User: How does this 87-residue minibinder sit on its target, centrosomal protein of 78 kDa?

Target: MIESVQARQRGAFNFADHYDNLCALQDSVPLPSVKAHLAQGVVDINGDRVRLTDWQPIINTIKINKSLQFIAVRSYYQHPTEDEAKKTPIMKRKLPAIRSKEITHRLVKALKECLFVSPTLTCIELQGLALRERDIQVLVKGLLKSTVLRHVSLEYCRIGDLGLEVLCKGLKNTKNINSVNLTGCSLSSRGAELLAAVIKVGEVLFTIVTRHPTACPSCMHSHTQNCIDTVD

Starting design: GFLERIRRELPDFSEEDIRFLYALAKALEKLRGKPLSEEEKREFIEAIRRTFEKLEEIDEKYPRGEQPEQKLPYYEELEQTLKRLRN

A model of the two together, with the target as the first chain:
């Protein structure tokens, strides 16, 4: 009883140790990128480099964590263009595991659980993930429970006007969240109507209209046109 | 029209952004029940310009975007302007 409580408390407050233990249990090696910024209370990882089996320790450690301040999971994967697909008609590019419906949904559920218990998590950034309406509904449950979350980014997640509608239902009922980044979320005039009604314009206008992003780390020299697919 | 005015007065913005800003202005008019006056249109464009100039300055100072809270006062200022124009 007492040992079980202390084990949970140690795991919740020491991300590195709990993560290492879960990796050891499945005979896998902890990823350095997951641990790189833990001293600052930060997990910020390129999910494209995380294999399918490596997600379980990450997700399960996030789920219970009470000490992280900032969690970001990013994907920079781009589907081939029609021209690229024609050049390799038989070959299919393998999607990173984080782009799958299953792994994305498990990650969002873990973030919700983290938001339910964390007194420290103030910022979540999900970049370039394939968030479906179901995922956004789960995320909103976490947004409504957290008393400390201030910032949410769904940058390049292409949630669309319908996804924004789901998100706005949660945003109306929270007093803690004061910044939302919706760059590249495929918003149109219906999205503008929703935002006008809520007047939660945070980073939405900034990131929709940043045609000169000096600060995009992955696009600093911008030879890669993978930052965002925008609405026609 | 106003779309062309936005395009002319915010030349650094992409066509997608300009159309979204126009859609936002039209949504404000719909909610308030009347068109924006010429002065209110100018106020809309000026608020957008001022806000994005400040956000750009912050992005230059914090290239990773690691300090999103530095932008909050400017988002709040823009939000208050849009709330006034919605009424």
């Amino acid at each position: 009883m007492i040992e079980s409580v202390q084990a949970r408390q140690r795991g919740a407050f020491n991300f590195a140790d709990h993560y290492d233990n879960l990796c050891a249990l499945q005979d896998s090696v902890p990823l350095p990128s997951v641990k790189a910024h833990l001293a600052q209370g930060v997990v910020d990882i390129n999910g494209d480099r995380v294999r399918l089996t490596d997600w379980q320790p990450i997700i399960n450690t996030i789920k219970i964590n009470k000490s992280l301040q900032f969690i970001a999971v990013r994907s920079y994967y781009q589907h081939p263009t029609e021209d690229e697909a024609k050049k390799t008609p038989i070959m299919k590019r393998k999607l990173p595991a984080i782009r799958s419906k299953e792994i994305t949904h498990r990650l969002v559920k873990a973030l919700k659980e983290c938001l339910f218990v964390s007194p420290t998590l103030t910022c979540i950034e999900l970049q370039g993930l394939a968030l479906r309406e179901r995922d956004i509904q789960v995320l909103v449950k976490g947004l409504l429970k957290s008393t400390v979350l201030r910032h949410v980014s769904l940058e390049y997640c292409r949630i669309g006007d319908l996804g924004l509608e789901v998100l706005c239902k949660g945003l109306k009922n929270t007093k803690n969240i004061n910044s939302v980044n919706l760059t590249g979320c495929s918003l149109s005039s219906r999205g503008a109507e929703l935002l006008a009604a809520v007047i939660k314009v945070g980073e939405v206008l900034f990131t929709i209209v940043t045609r000169h992003p000096t600060a995009c780390p992955s696009c600093m020299h911008s030879h890669t046109q993978n930052c965002i697919d925008t609405v026609d | 029209g106003f779309l062309e005015r936005i395009r002319r007065e915010l030349p650094d913005f992409s066509e997608e952004d300009i159309r979204f800003l126009y859609a936002l202005a039209k949504a404000l008019e719909k909610l308030r029940g009347k068109p924006l006056s010429e002065e209110e249109k100018r106020e809309f464009i000026e608020a957008i310009r001022r806000t994005f100039e400040k956000l750009e300055e912050i992005d230059e100072k914090y290239p990773r975007g690691e300090q999103p809270e530095q932008k909050l006062p400017y988002y709040e200022e823009l939000e208050q302007t849009l709330k006034r124009l919605r009424n």

Reply: Binder helix 2 lays Phe20, Leu24, Ala27 and Leu31 along the target helix bearing Ala192 and Ala196. Binder Phe13 and Phe52 meet target Val209, while helix 4 reaches target Asp44, His151 and Ile199. All structures and binding effects here are computed, not measured.

User: The opening round changes binder aspartate 59 to phenylalanine and arginine 86 to glutamate. Asp59 has no steady contact; Arg86 hydrogen-bonds to the backbone of target Ala196 and Ala197. Is affinity left intact?

Reply: No, predicted affinity drops, so the start remains the current lead. No reliable pose emerges. Losing those hydrogen bonds may matter, but either edit could be responsible.

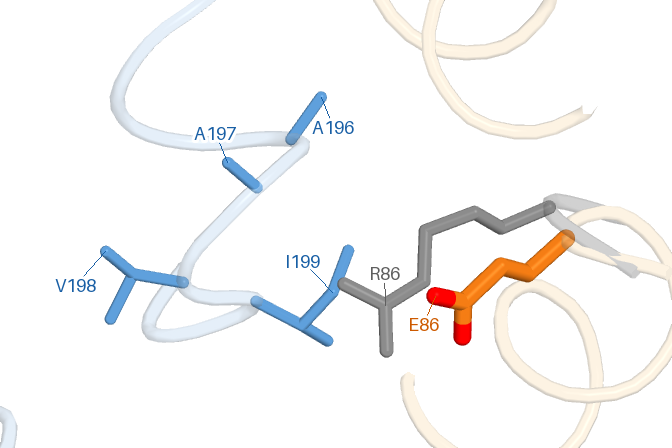
Arginine 86 to glutamate, with the old side chain gray, the new one orange and target Ala196 to Ile199 blue. Here and below, any dashes link polar atoms that lie close in one sampled model; some don't hold up in repeat predictions, and the text doesn't count them.

User: Binder Gly65 has no steady contact. Does glycine 65 to tryptophan favour binding or disfavour it?

Reply: It greatly favours predicted binding, and this becomes the current lead. Trp65 rests against target His37, Val42 and Phe70 in a shifted pose. Its large ring probably buries a mostly nonpolar patch that glycine cannot cover, outweighing the loss of binder Arg64's salt bridge to target Asp44.

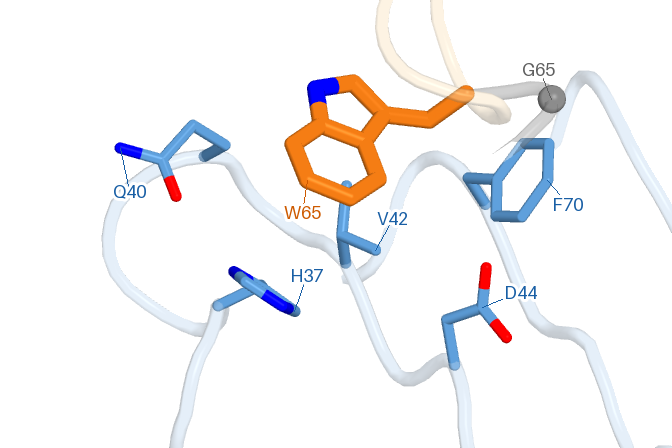
Glycine 65 to tryptophan, with target His37, Val42 and Phe70.

User: Binder Asp17 touches target Thr210 and hydrogen-bonds to Arg211's backbone; binder Glu56 has no steady partner. What do aspartate 17 to asparagine and glutamate 56 to glutamine do to affinity?

Reply: They reduce predicted affinity and are dropped. The pose shifts, Asn17 bonds to target Val209's backbone instead, and Gln56 grazes target Arg211. Removing two negative charges near that arginine may be the cost.

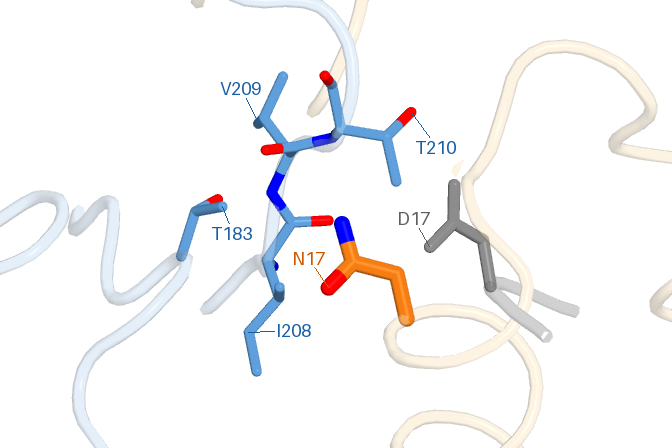
Aspartate 17 to asparagine, with target Val209 and Thr210.

User: Do aspartate 17 to glutamine and leucine 28 to methionine leave binding intact? Asp17 has those same contacts, and Leu28 brushes target Ala196.

Reply: Yes, modelled binding is essentially untouched, and the current lead stays. In a shifted pose, Gln17 skims target Val209 to Arg211 and Met28 brushes Ala196. Asp17's hydrogen bond therefore seems dispensable.

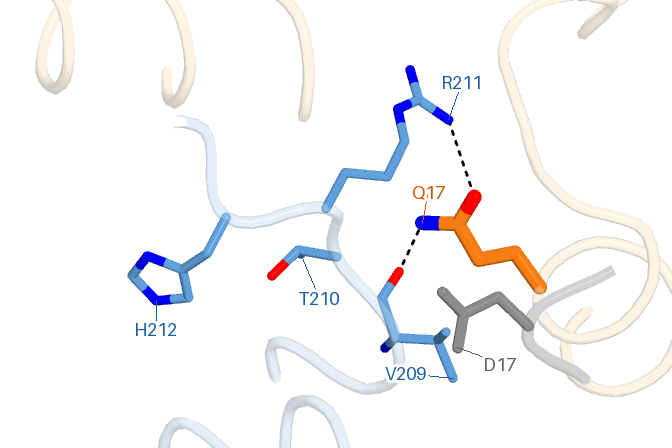
Aspartate 17 to glutamine, with target Val209 to His212.

User: Binder Phe52 lies against target Val209 and Thr210, and binder Tyr75 against target Thr207. Weaker or stronger with phenylalanine 52 to serine and tyrosine 75 to isoleucine?

Reply: Stronger, by prediction, making this the current lead. Ser52 makes only glancing contact, Ile75 covers target Leu205 and Thr207, and binder Asp12 gains a salt bridge to target Arg211. The nonpolar packing or the new bridge could explain it; neither edit is isolated.

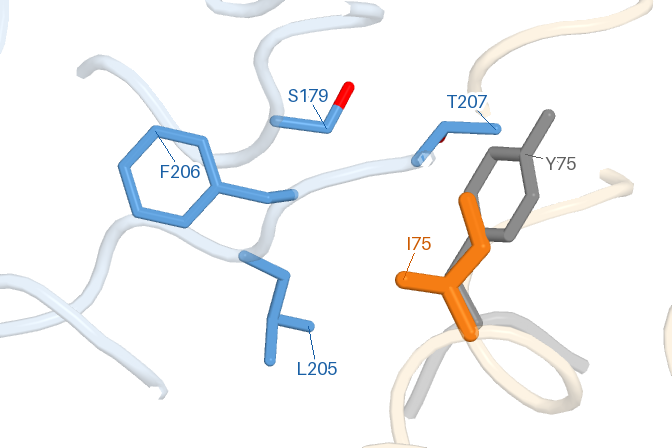
Tyrosine 75 to isoleucine, with target Leu205 to Thr207.

User: Where do aspartate 12 to glutamate and glutamate 79 to asparagine leave the binder relative to the current lead? Asp12 holds that bridge, and Glu79 touches target Ile199, Lys200 and Leu205.

Reply: Far behind in predicted binding, so the pair is dropped. The pose shifts, Glu12 loses target Arg211, and Asn79 meets target Asn178. The longer acid may not fit the bridge, though the two effects are entangled.

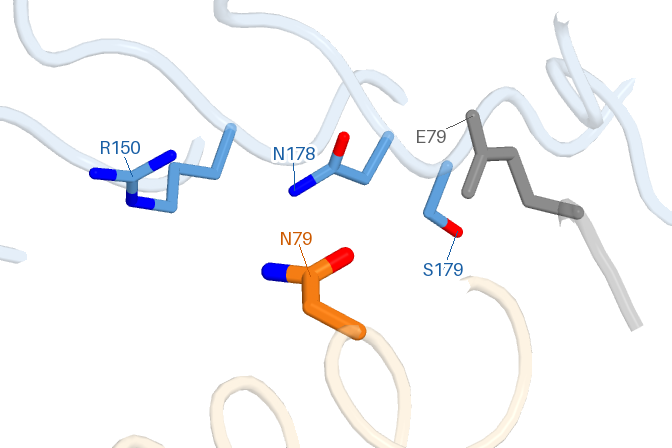
Glutamate 79 to asparagine, with target Arg150, Asn178 and Ser179.

User: Does affinity survive glutamate 56 to asparagine and glutamate 79 to lysine? Glu56 now forms a salt bridge with target Arg211, and Glu79 sits as before.

Reply: No, predicted affinity falls sharply, and neither is kept. Asn56 touches target Arg211 without the charge pairing, and Lys79 has no steady contact. The lost bridge, repulsion from target Lys200, or both may be responsible.

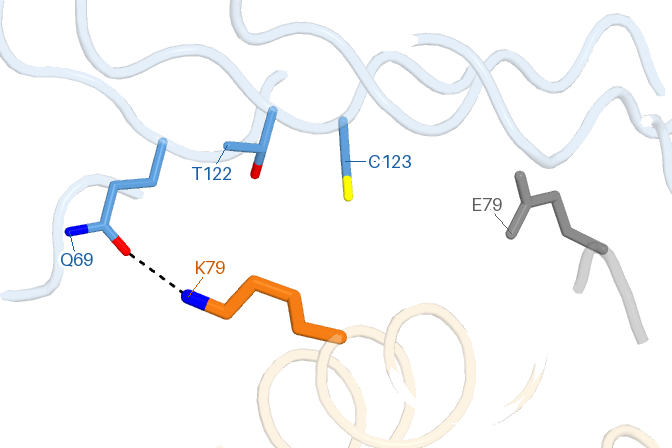
Glutamate 79 to lysine, with target Gln69, Thr122 and Cys123.

User: Binder Glu69 pairs with target Arg150 and hydrogen-bonds to His151; binder Ile75 covers target Leu205 and Thr207. Do glutamate 69 to isoleucine and isoleucine 75 to glutamate favour binding or disfavour it?

Reply: They strongly disfavour modelled binding and are discarded. The binder adopts a different pose, with Ile69 grazing target Pro217 and Met220, and Glu75 lacking a steady partner. Plausibly, the swap mismatches both a charged site and a nonpolar one.

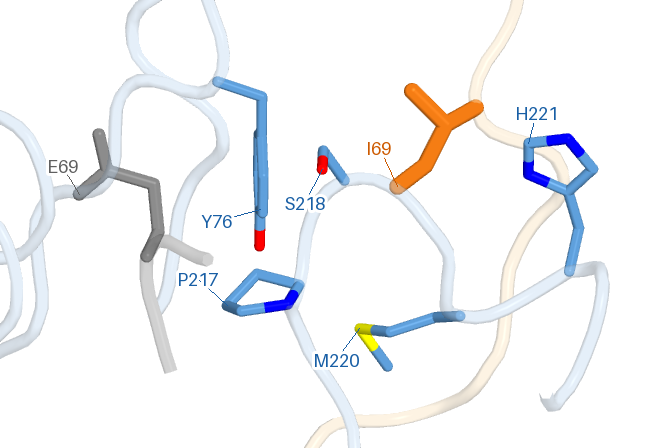
Glutamate 69 to isoleucine, with target Pro217 and Met220.

User: What do glutamate 16 to aspartate and lysine 30 to asparagine do to affinity? Glu16 bridges to target Arg158 and hydrogen-bonds to Ser186; Lys30 bridges to target Glu193.

Reply: They leave predicted affinity about the same, so the current lead stands. Both shorter side chains lose their contacts. Those salt bridges probably add little, as is common where water competes for the charges.

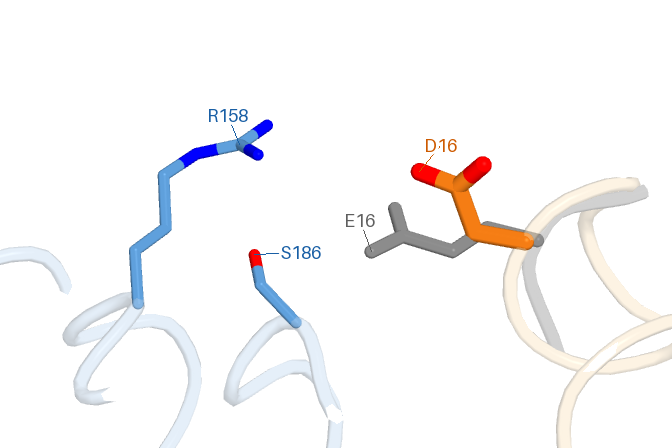
Glutamate 16 to aspartate, with target Arg158 and Ser186.

User: This round pairs glutamate 79 to asparagine with arginine 86 to alanine. Glu79 touches target Ile199, Lys200 and Leu205; Arg86 bonds to the target backbone at Ala196 and Ala197 and touches Ile199. Is binding intact?

Reply: Yes, and it is predicted to improve, giving a new current lead. Asn79 rests on target Leu205 and Phe206 and hydrogen-bonds to Phe206's backbone, while Ala86 meets target Lys200. An amide suits a strand's exposed backbone, but this same edit fares badly alongside Glu12, so its companion edit evidently matters.

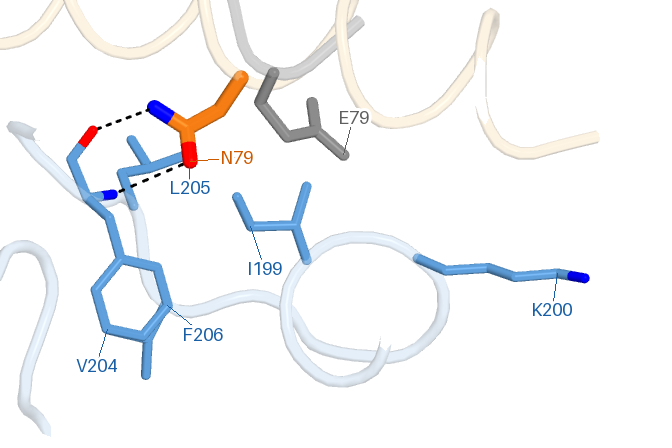
Glutamate 79 to asparagine, with target Ile199, Lys200, Leu205 and Phe206.

User: Binder Glu56 now only grazes target Arg211. Does glutamate 56 to isoleucine leave affinity intact?

Reply: Yes, computed affinity holds, though the edit is not adopted. Ile56 has no steady contact, and there is apparently little to lose here in this design.

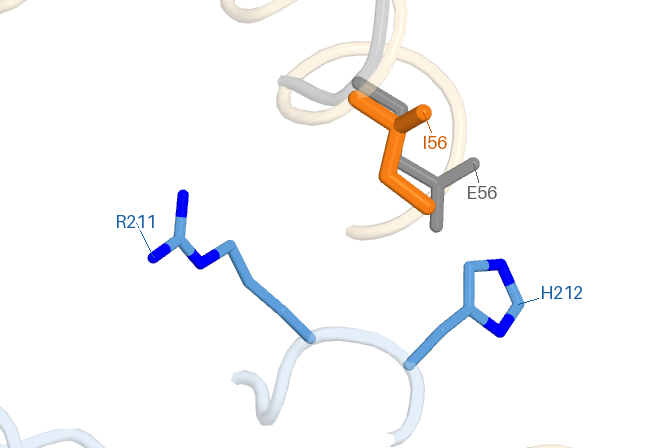
Glutamate 56 to isoleucine, with target Arg211 and His212.

User: Binder Leu21 leans on target Val209, and binder Ile48 brushes target Ile208 and Val209. Do leucine 21 to isoleucine and isoleucine 48 to leucine favour binding or disfavour it?

Reply: Neither, the prediction suggests, so the current lead stays. Both positions keep their contacts, probably because the replacements match in size and greasiness.

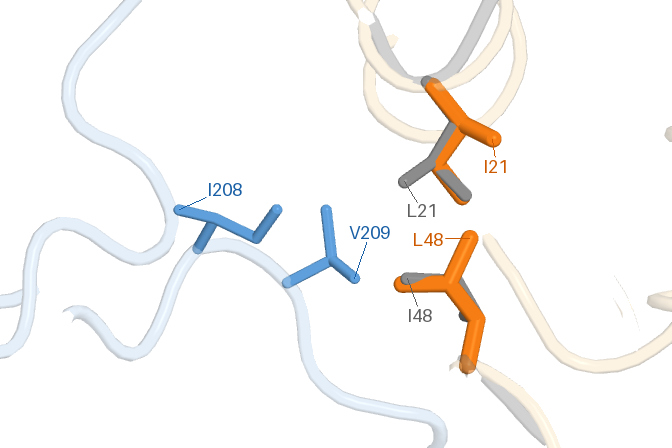
Leucine 21 to isoleucine and isoleucine 48 to leucine, with target Ile208 and Val209.

User: Does affinity hold with glutamate 16 to leucine and serine 52 to alanine? Glu16 now skims target Ser186, and Ser52 skims target Thr210 and Arg211.

Reply: Yes, predicted affinity is about level, and neither is carried forward. Leu16 has no steady partner, while Ala52 settles against target Arg211. Both positions seem peripheral here.

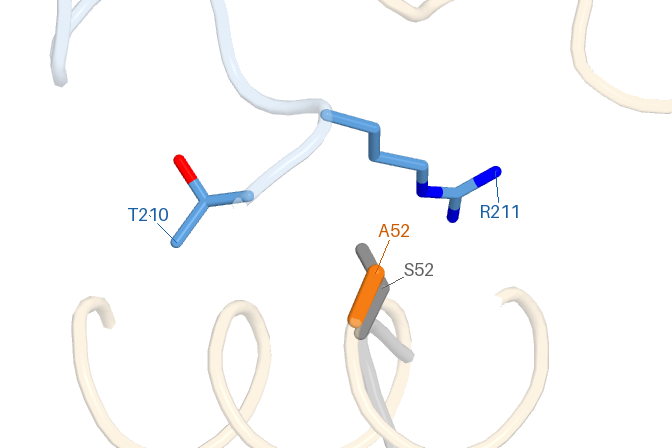
Serine 52 to alanine, with target Thr210 and Arg211.

User: Binder Ala23 touches target Ser189, and binder Ile75 touches target Leu205. Do alanine 23 to serine and isoleucine 75 to valine help or hinder?

Reply: Neither, for modelled binding; the current lead remains. Ser23 keeps its contact, and Val75 meets target Leu205 and Phe206. A smaller branched nonpolar side chain apparently suffices.

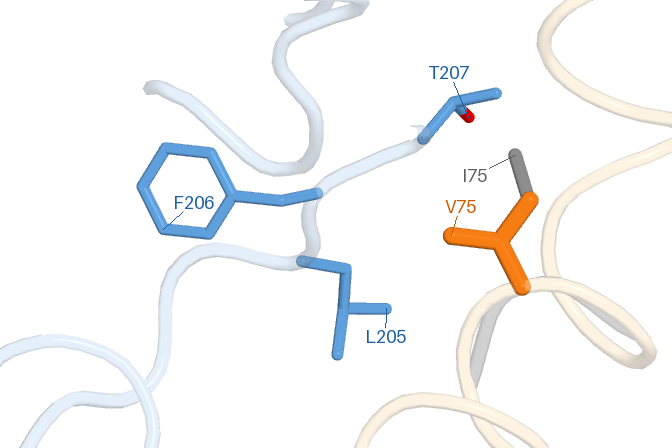
Isoleucine 75 to valine, with target Leu205 to Thr207.

User: What do alanine 23 to valine and leucine 55 to glutamine do to affinity? Ala23 sits on target Ser189, and Leu55 grazes target Thr207.

Reply: They leave expected affinity alone and are not kept. Val23 stays on target Ser189, and Gln55 skims target Thr207, Val209 and Thr210. Binder Leu24 and Leu31 lose target Ala196 and Ala197 respectively; the contacts do not explain why that costs so little.

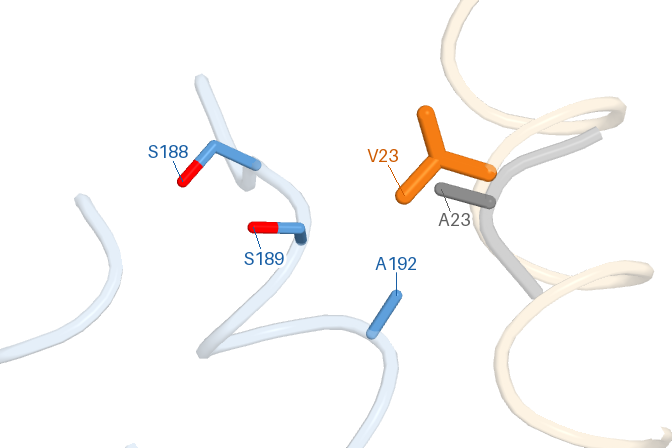
Alanine 23 to valine, with target Ser188, Ser189 and Ala192.

User: Do aspartate 59 to tyrosine and glutamate 69 to tyrosine leave binding intact? Asp59 has no steady contact, and Glu69 still holds target Arg150 and His151.

Reply: Yes, predicted binding is essentially unchanged, so the current lead stays. Tyr59 finds no partner, while Tyr69 hydrogen-bonds to target Thr122 and rests on Cys123. These contacts may offset the lost salt bridge.

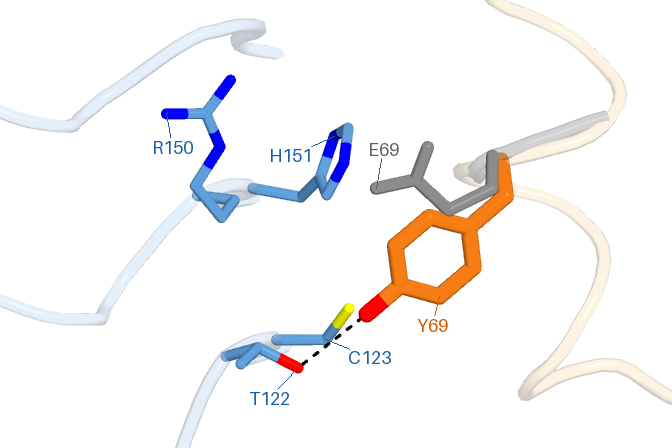
Glutamate 69 to tyrosine, with target Thr122, Cys123, Arg150 and His151.

User: Which design comes out best overall?

Reply: The one from round ten, predicted to bind far better than the start. It carries glycine 65 to tryptophan, phenylalanine 52 to serine, tyrosine 75 to isoleucine, glutamate 79 to asparagine and arginine 86 to alanine.

Final design: GFLERIRRELPDFSEEDIRFLYALAKALEKLRGKPLSEEEKREFIEAIRRTSEKLEEIDEKYPRWEQPEQKLPYIEELNQTLKRLAN

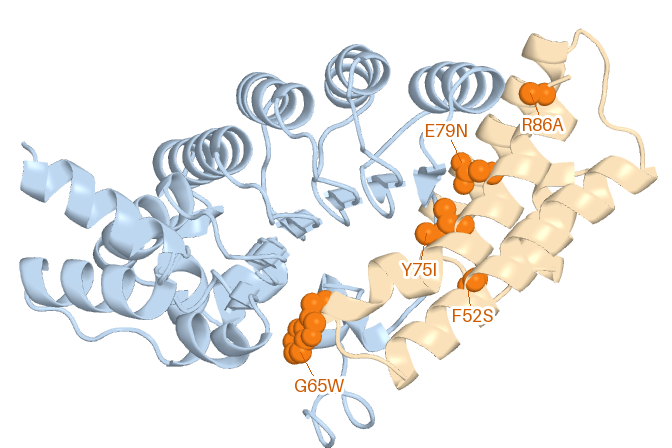
The final complex, with the target pale blue, the binder pale orange and side chains that differ from the start as orange spheres.

User: What does this target want from a binder?

Reply: Most clearly, the predictions favour a large aromatic at binder position 65, where tryptophan covers target His37, Val42 and Phe70. Further along helix 4, they favour a branched nonpolar residue at 75 against target Leu205, and Asn79 at target Phe206's backbone together with a small Ala86, though that evidence comes from paired edits. Nonpolar binder residues complete the interface: Phe20, Leu24, Ala27 and Leu31 along the target helix, and Phe13 and Leu21 on target Val209.

Binder positions 16, 23 and 30 tolerate the changes tried, and 69 accepts glutamate or tyrosine, both able to hydrogen-bond. The predictions argue against pairs of edits that put an acid at 75 or 86, place lysine at 79, lengthen Asp12, or neutralise both Asp17 and Glu56 near target Arg211.